Substitutions in a nanobody directed at a CheY-like receiver domain

The surface covered by the binder combines helices, a strand and nearby loops, and presents hydrophobic side chains among acidic and basic ones. It belongs to the receiver domain of a Flavobacteriaceae response regulator that also contains a helix-turn-helix DNA-binding domain. All structures and all changes in binding described here come from computation, and none has been checked by experiment.

Target sequence: MKTINAICLIDDDPITIFSVKKLIEVTKITQQVISFNNGIEALDYYKNTSTELFPTLILLDLNMPIIDGWEFIDAFSKLEISKKTFIYILTSSINPEDIKKVDEYDKKHPFSIKHLIKPVTKEKLNELAISICN

Starting nanobody sequence: QVQLQESGGGLVQPGGSLRLSCAASGSTSSISSMGWYRQAPGKQREQVATILSFGMAFYADSVKGRFTISRDNAKNTVYLQMNSLKPEDTAVYYCNAGRLGRDPSADDSWGQGTQVTVSS

Computed backbone of the complex, before any changes:
Amino acid sequence: MKTINAICLIDDDPITIFSVKKLIEVTKITQQVISFNNGIEALDYYKNTSTELFPTLILLDLNMPIIDGWEFIDAFSKLEISKKTFIYILTSSINPEDIKKVDEYDKKHPFSIKHLIKPVTKEKLNELAISICN
Amino acid sequence: QVQLQESGGGLVQPGGSLRLSCAASGSTSSISSMGWYRQAPGKQREQVATILSFGMAFYADSVKGRFTISRDNAKNTVYLQMNSLKPEDTAVYYCNAGRLGRDPSADDSWGQGTQVTVSS
């Protein structure tokens, strides 16, 4: 089965990073998980890494220090990224205003922006991997 | 292997301005981001501003609109222009340099700090 080349996980909570990494490992949907405690370090990584190595999937928390998840997406859109990238925003509930904003961002950008409702589960990760790898 | 030297701190009245500088030397090719943190007495160190190698800059909410970070990559130097200073800006300001490559054994580099005091 096709797998995701790498997953970039951006979240300031080390407990969330640890638990989501373990779930990803169990599913075997990727060979590599790269994590960042803030969006700034992730932006720098994407700018300084070769295109062939870019993680195609970003799991992104909204509530982070310095720049929030929306500010990360805005900054990411200003990078010269030619590789198809999928951003899934991790959220605890469906807020109509957040869903509308996700839809607007998805339409404006050449990369895909979706949401993933917490809790993150093996089933949700497998469904996401099938959708990305088709 | 990266050494950071801050300068430009001092005493200033409320509403005044200061410009901090931080020059990096040593193994500077490994530096990805540079920035400023501050620590007031009895408080934890907090991020103030960060600038990436390609010029994108980020600020803490408490300083947006008053502080401007800039970077001269040829000199490996970062600057913090601080305007409209308030007594709550009083702190030791530390320069920070982050590394490329995500080496888990490598720590960020830190300067010795420079005191900024805002009082009448």

Residues are numbered sequentially along each chain, not by an antibody numbering scheme. Substitutions are always in the binder, mostly in or around its three binding loops, CDR1, CDR2 and CDR3. The starting design cannot be placed on the target reliably, so its contacts are unknown.

Variant 1. D103→Y replaces an acidic CDR3 residue of the starting design with a large aromatic one. The substitution is predicted to make the interaction with the target weaker. The variant has no reliable placement either, so no contact accounts for the loss.

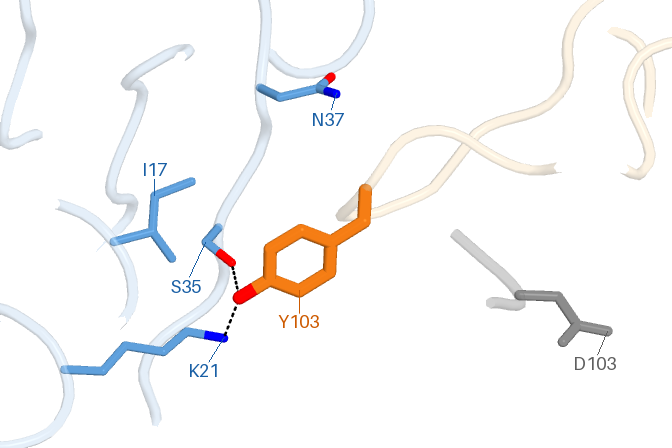
Binder D103→Y with target I17, K21, S35 and N37, showing the old side chain in gray, the new one in orange and target residues in blue. The close-ups each come from a single predicted structure, whose polar contacts are dashed; only those that persist from model to model count as bonds in the text.

Variant 2. F54→L exchanges an aromatic ring in CDR2, whose partners are undefined, for a smaller branched side chain. The modelled affinity slips. The binding mode stays uncertain, but hydrophobic character alone appears insufficient to replace the phenylalanine.

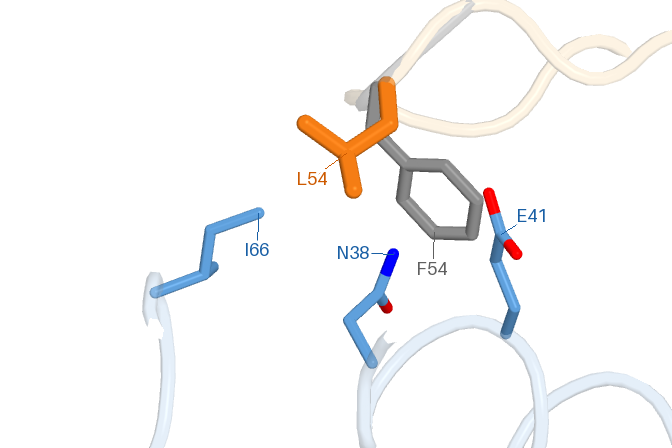
Binder F54→L with target N38, E41 and I66.

Variant 3. F54→D in CDR2 and L100→Q in CDR3 together turn two hydrophobic residues, neither with assigned contacts, into an acid and an amide. The pair likely makes a looser binder than the starting design. No dependable pose emerges, and the two effects cannot be separated.

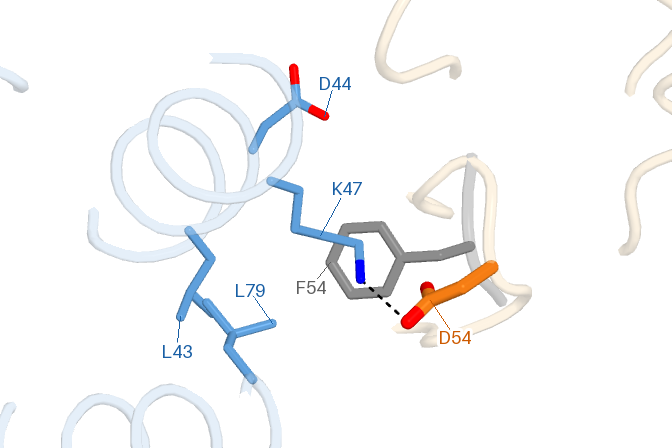
Binder F54→D with target L43, D44, K47 and L79.

Variant 4. S53→Y puts a bulky phenol ring in place of a small CDR2 side chain with no known target partner. The computed effect on binding is negative. The complex remains too uncertain to show why.

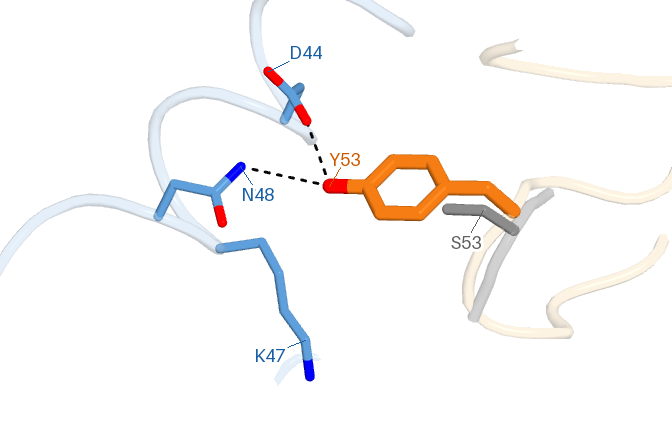
Binder S53→Y with target D44, K47 and N48.

Variant 5. M56→F replaces a flexible CDR2 side chain, also without established contacts, with a rigid ring. Predicted binding moves downward from that of the starting design. Methionine may adapt to its surroundings more easily, although no reliable structure supports this reading.

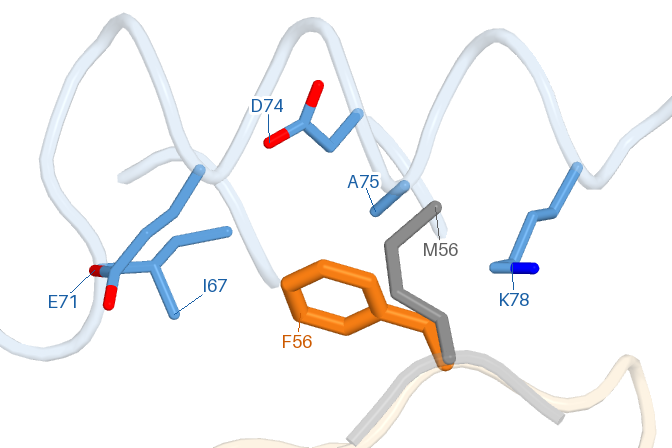
Binder M56→F with target I67, E71, D74, A75 and K78.

Variant 6. L100→A trims the CDR3 leucine, whose contacts are unresolved, to a methyl group. The interaction with the target is expected to be essentially unaffected, and the placement is still unsettled. The leucine's bulk seems to contribute little. The substitution is not carried forward.

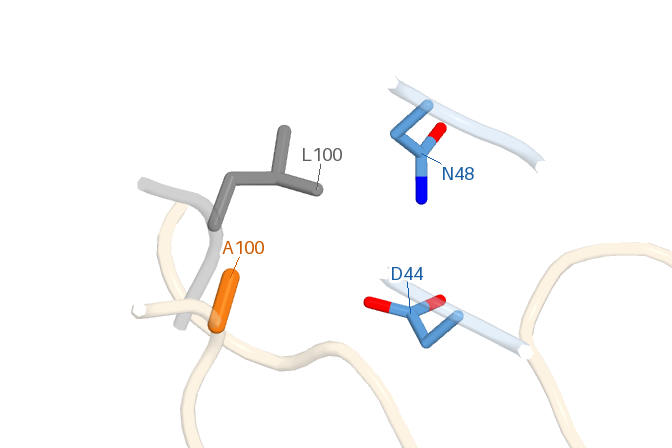
Binder L100→A with target D44 and N48.

Variant 7. S32→L adds hydrophobic bulk to CDR1, while R102→S removes a long, positively charged side chain from CDR3. Neither original residue has a defined partner. Relative to the starting design, the pair makes the predicted interaction weaker. The variant offers no trustworthy contacts, and either substitution could be responsible.

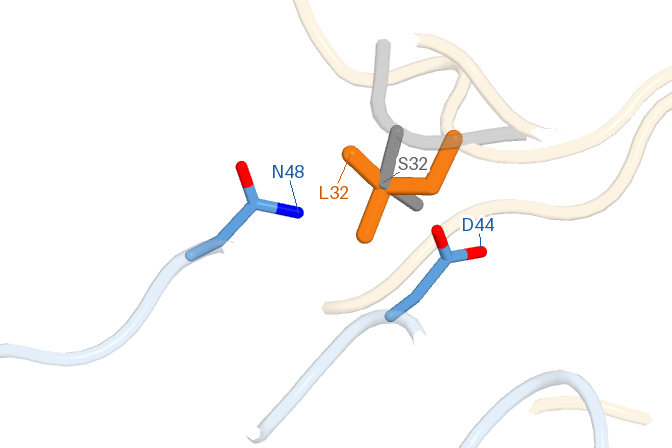
Binder S32→L with target D44 and N48.

Variant 8. L100→S gives the same unplaced CDR3 leucine a small polar replacement. The modelled affinity climbs, and this variant becomes the best design so far. The binder now adopts a defined pose in which its S100 grazes target D44. Because alanine made no difference, smaller size alone is an unlikely explanation. A hydroxyl group may suit this acidic neighbourhood or the shape of the loop, though so slight a contact does not settle the matter.

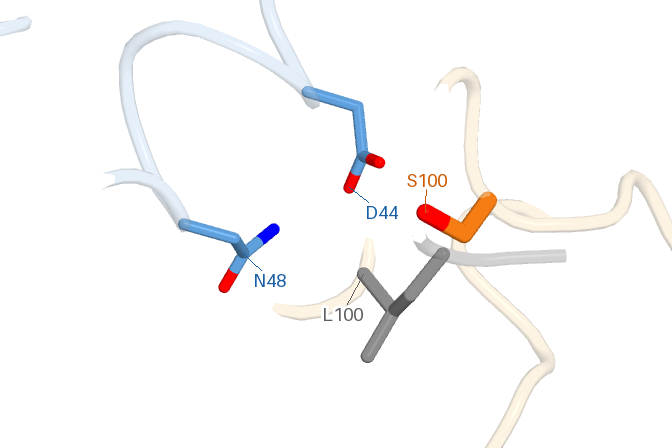
Binder L100→S with target D44 and N48.

Variant 9. D103→Y is now made in the design carrying S100, where the aspartate has no persistent contact with the target. The substitution likely makes a much looser binder than the best design so far, and the defined pose is lost. No broken contact explains this. Since tyrosine fares poorly in both backgrounds, the aspartate may support the CDR3 conformation, or the ring may be hard to accommodate.

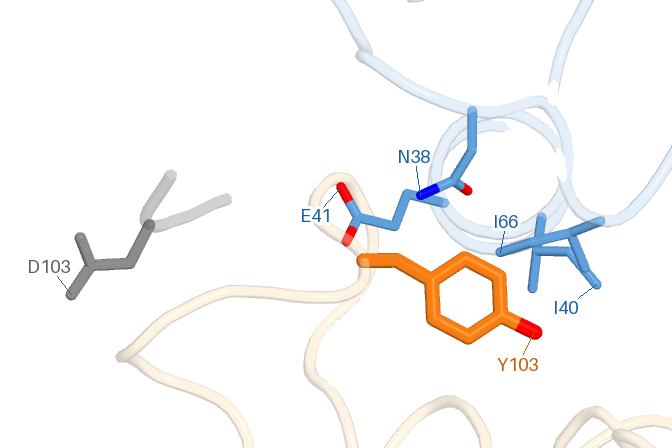
Binder D103→Y with target N38, I40, E41 and I66.

Variant 10. S32→H in CDR1 is combined with D103→Y in CDR3. In the best design so far, S32 rests against target D44, while D103 has no lasting partner. The computed effect on binding is strongly negative, and the variant cannot be positioned reliably. D103→Y alone causes a large loss, so this result says little about the histidine.

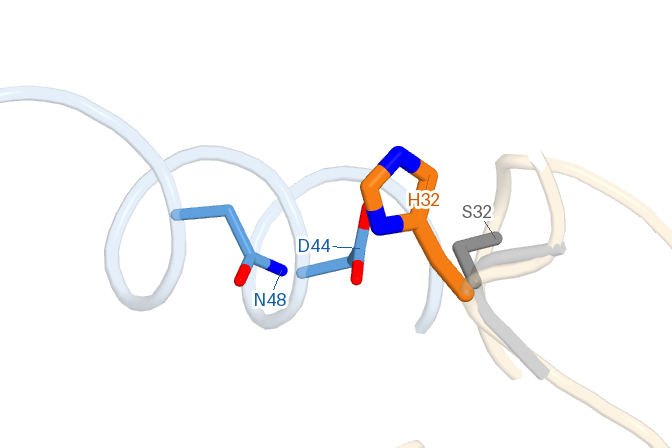
Binder S32→H from the paired substitution, with target D44 and N48.

Variant 11. S32→H is made alone, placing an imidazole ring where the serine lies against target D44. Predicted binding moves downward from the best design so far, though less steeply than with the pair. The pose again becomes uncertain. A close approach to the target may leave room only for a small side chain, which would also fit the result for the variant containing leucine here.

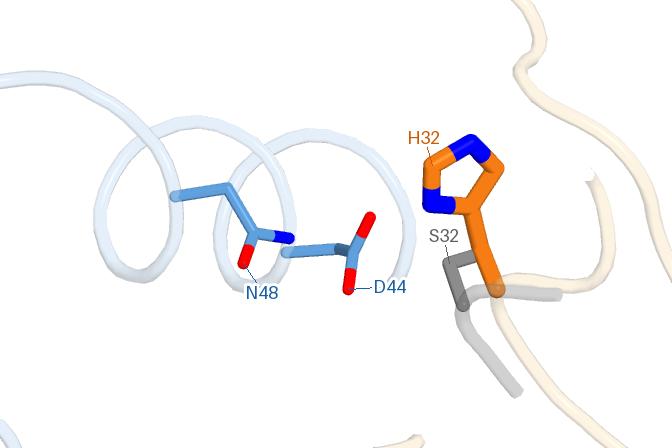
Binder S32→H as a single substitution, with target D44 and N48.

Variant 12. T50→S removes one methyl group from a CDR2 residue that lightly contacts target I40. The interaction is expected to be disfavoured, and the model no longer settles on a pose. The methyl group may help to cover the hydrophobic isoleucine, or the branched threonine may stabilise the binder's own strand.

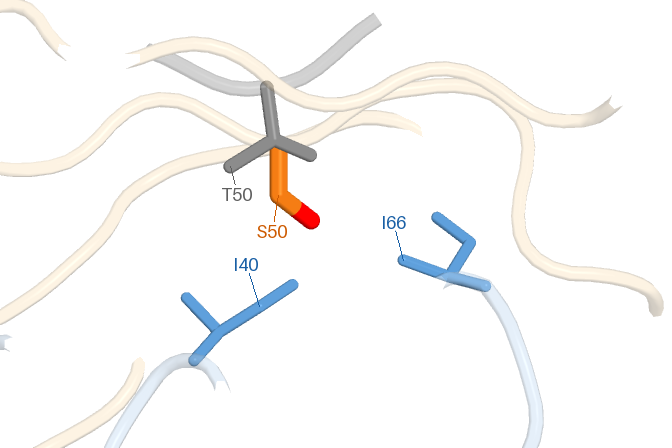
Binder T50→S with target I40 and I66.

Variant 13. S33→A in CDR1 accompanies F54→R in CDR2. Binder S33 just reaches target I40, and F54 lies against target K47 and L79. Together the substitutions make the predicted interaction much weaker, with no dependable placement. Arginine would trade a ring suited to leucine and the hydrocarbon stem of lysine for a positive charge beside K47. This is consistent with the losses in the other variants lacking F54, but removal of the S33 hydroxyl may also contribute.

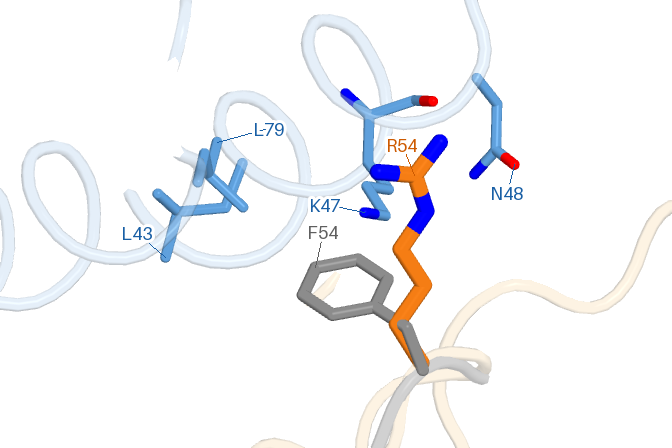
Binder F54→R with target L43, K47, N48 and L79.

Variant 14. G101→T and P104→G both alter the flexibility of CDR3. Binder G101 brushes target F36 and D44, whereas P104 makes no consistent contact. The modelled affinity climbs sharply, and both substitutions enter the best design so far. T101 has no steady target contact, but G104 forms hydrogen bonds with target S35, including one between the two backbones. Elsewhere, binder S32 and the backbone of S100 gain hydrogen bonds to target E41, and binder R102 comes to rest on target I34. Proline is rigid and lacks a backbone NH, so glycine plausibly lets the loop align with the target strand. Threonine may help to shape that loop, and neither substitution is tested alone.

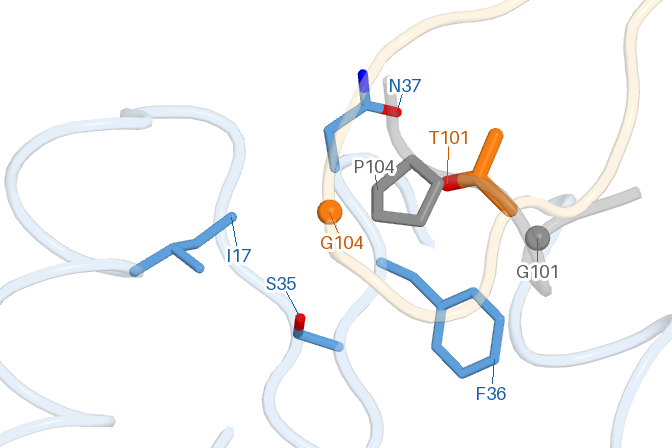
Binder P104→G and G101→T with target I17, S35, F36 and N37.

Variant 15. R99→S shortens and neutralises a CDR3 side chain that makes marginal contact with target E41. It likely makes a looser binder than the best design so far, and R99 is retained. Serine keeps a similarly faint contact, so the contacts alone do not explain the difference. The arginine's positive charge may be useful near this acidic surface.

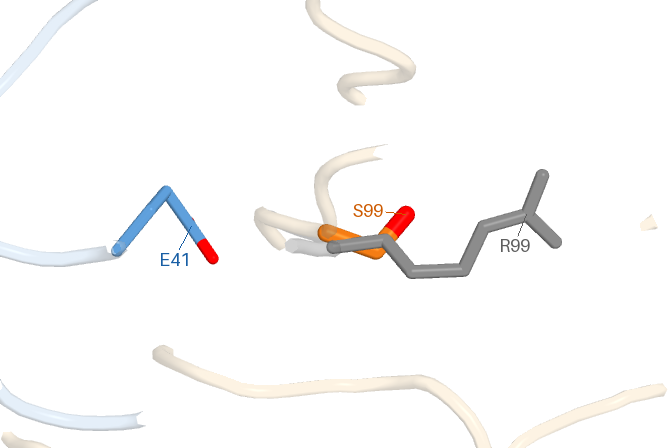
Binder R99→S with target E41.

The best design overall is variant 14, which carries L100→S, G101→T and P104→G. It has a confidently modelled interface and is predicted to bind far better than the starting design.

Final nanobody sequence: QVQLQESGGGLVQPGGSLRLSCAASGSTSSISSMGWYRQAPGKQREQVATILSFGMAFYADSVKGRFTISRDNAKNTVYLQMNSLKPEDTAVYYCNAGRSTRDGSADDSWGQGTQVTVSS

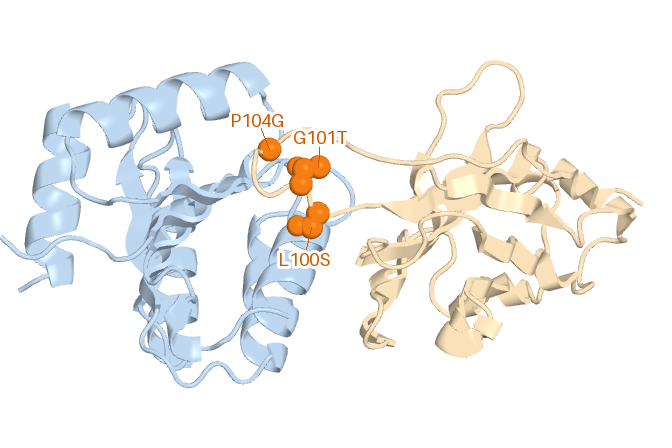
The final complex, with the target in pale blue, the binder in pale orange and the side chains that differ from the starting design as orange spheres.

Against this target, the predictions favour a binder that combines hydrophobic packing, hydrogen bonds to an acidic side chain and backbone pairing with a strand. CDR2 supplies most of the packing. Binder T50 lies on target I40, L52 on I40, L43 and D44, F54 on K47 and L79, M56 on A75, and F58 on I40, L43, I67 and A75. Framework Q47 adds contact with target I66. Among the residues tried, the predictions prefer threonine at binder position 50, serine at 53, phenylalanine at 54 and methionine at 56.

Around target E41 and D44, small polar residues are favoured. Binder S32 and S33 form hydrogen bonds to E41, as does the backbone of S100, and a positive charge at binder position 99 appears helpful. Binder D108 places a like charge near E41, a possible liability that remains untested.

Along the target strand, the favoured CDR3 carries T101 and G104 and presents the backbone of R102, D103 and G104 to target S35, while R102 also packs against target I34, F36 and Y45. The predictions argue against bulky replacements at binder positions 32, 53 and 103, against removing the ring at 54, and probably against proline at 104, where the backbone needs to pair with the target.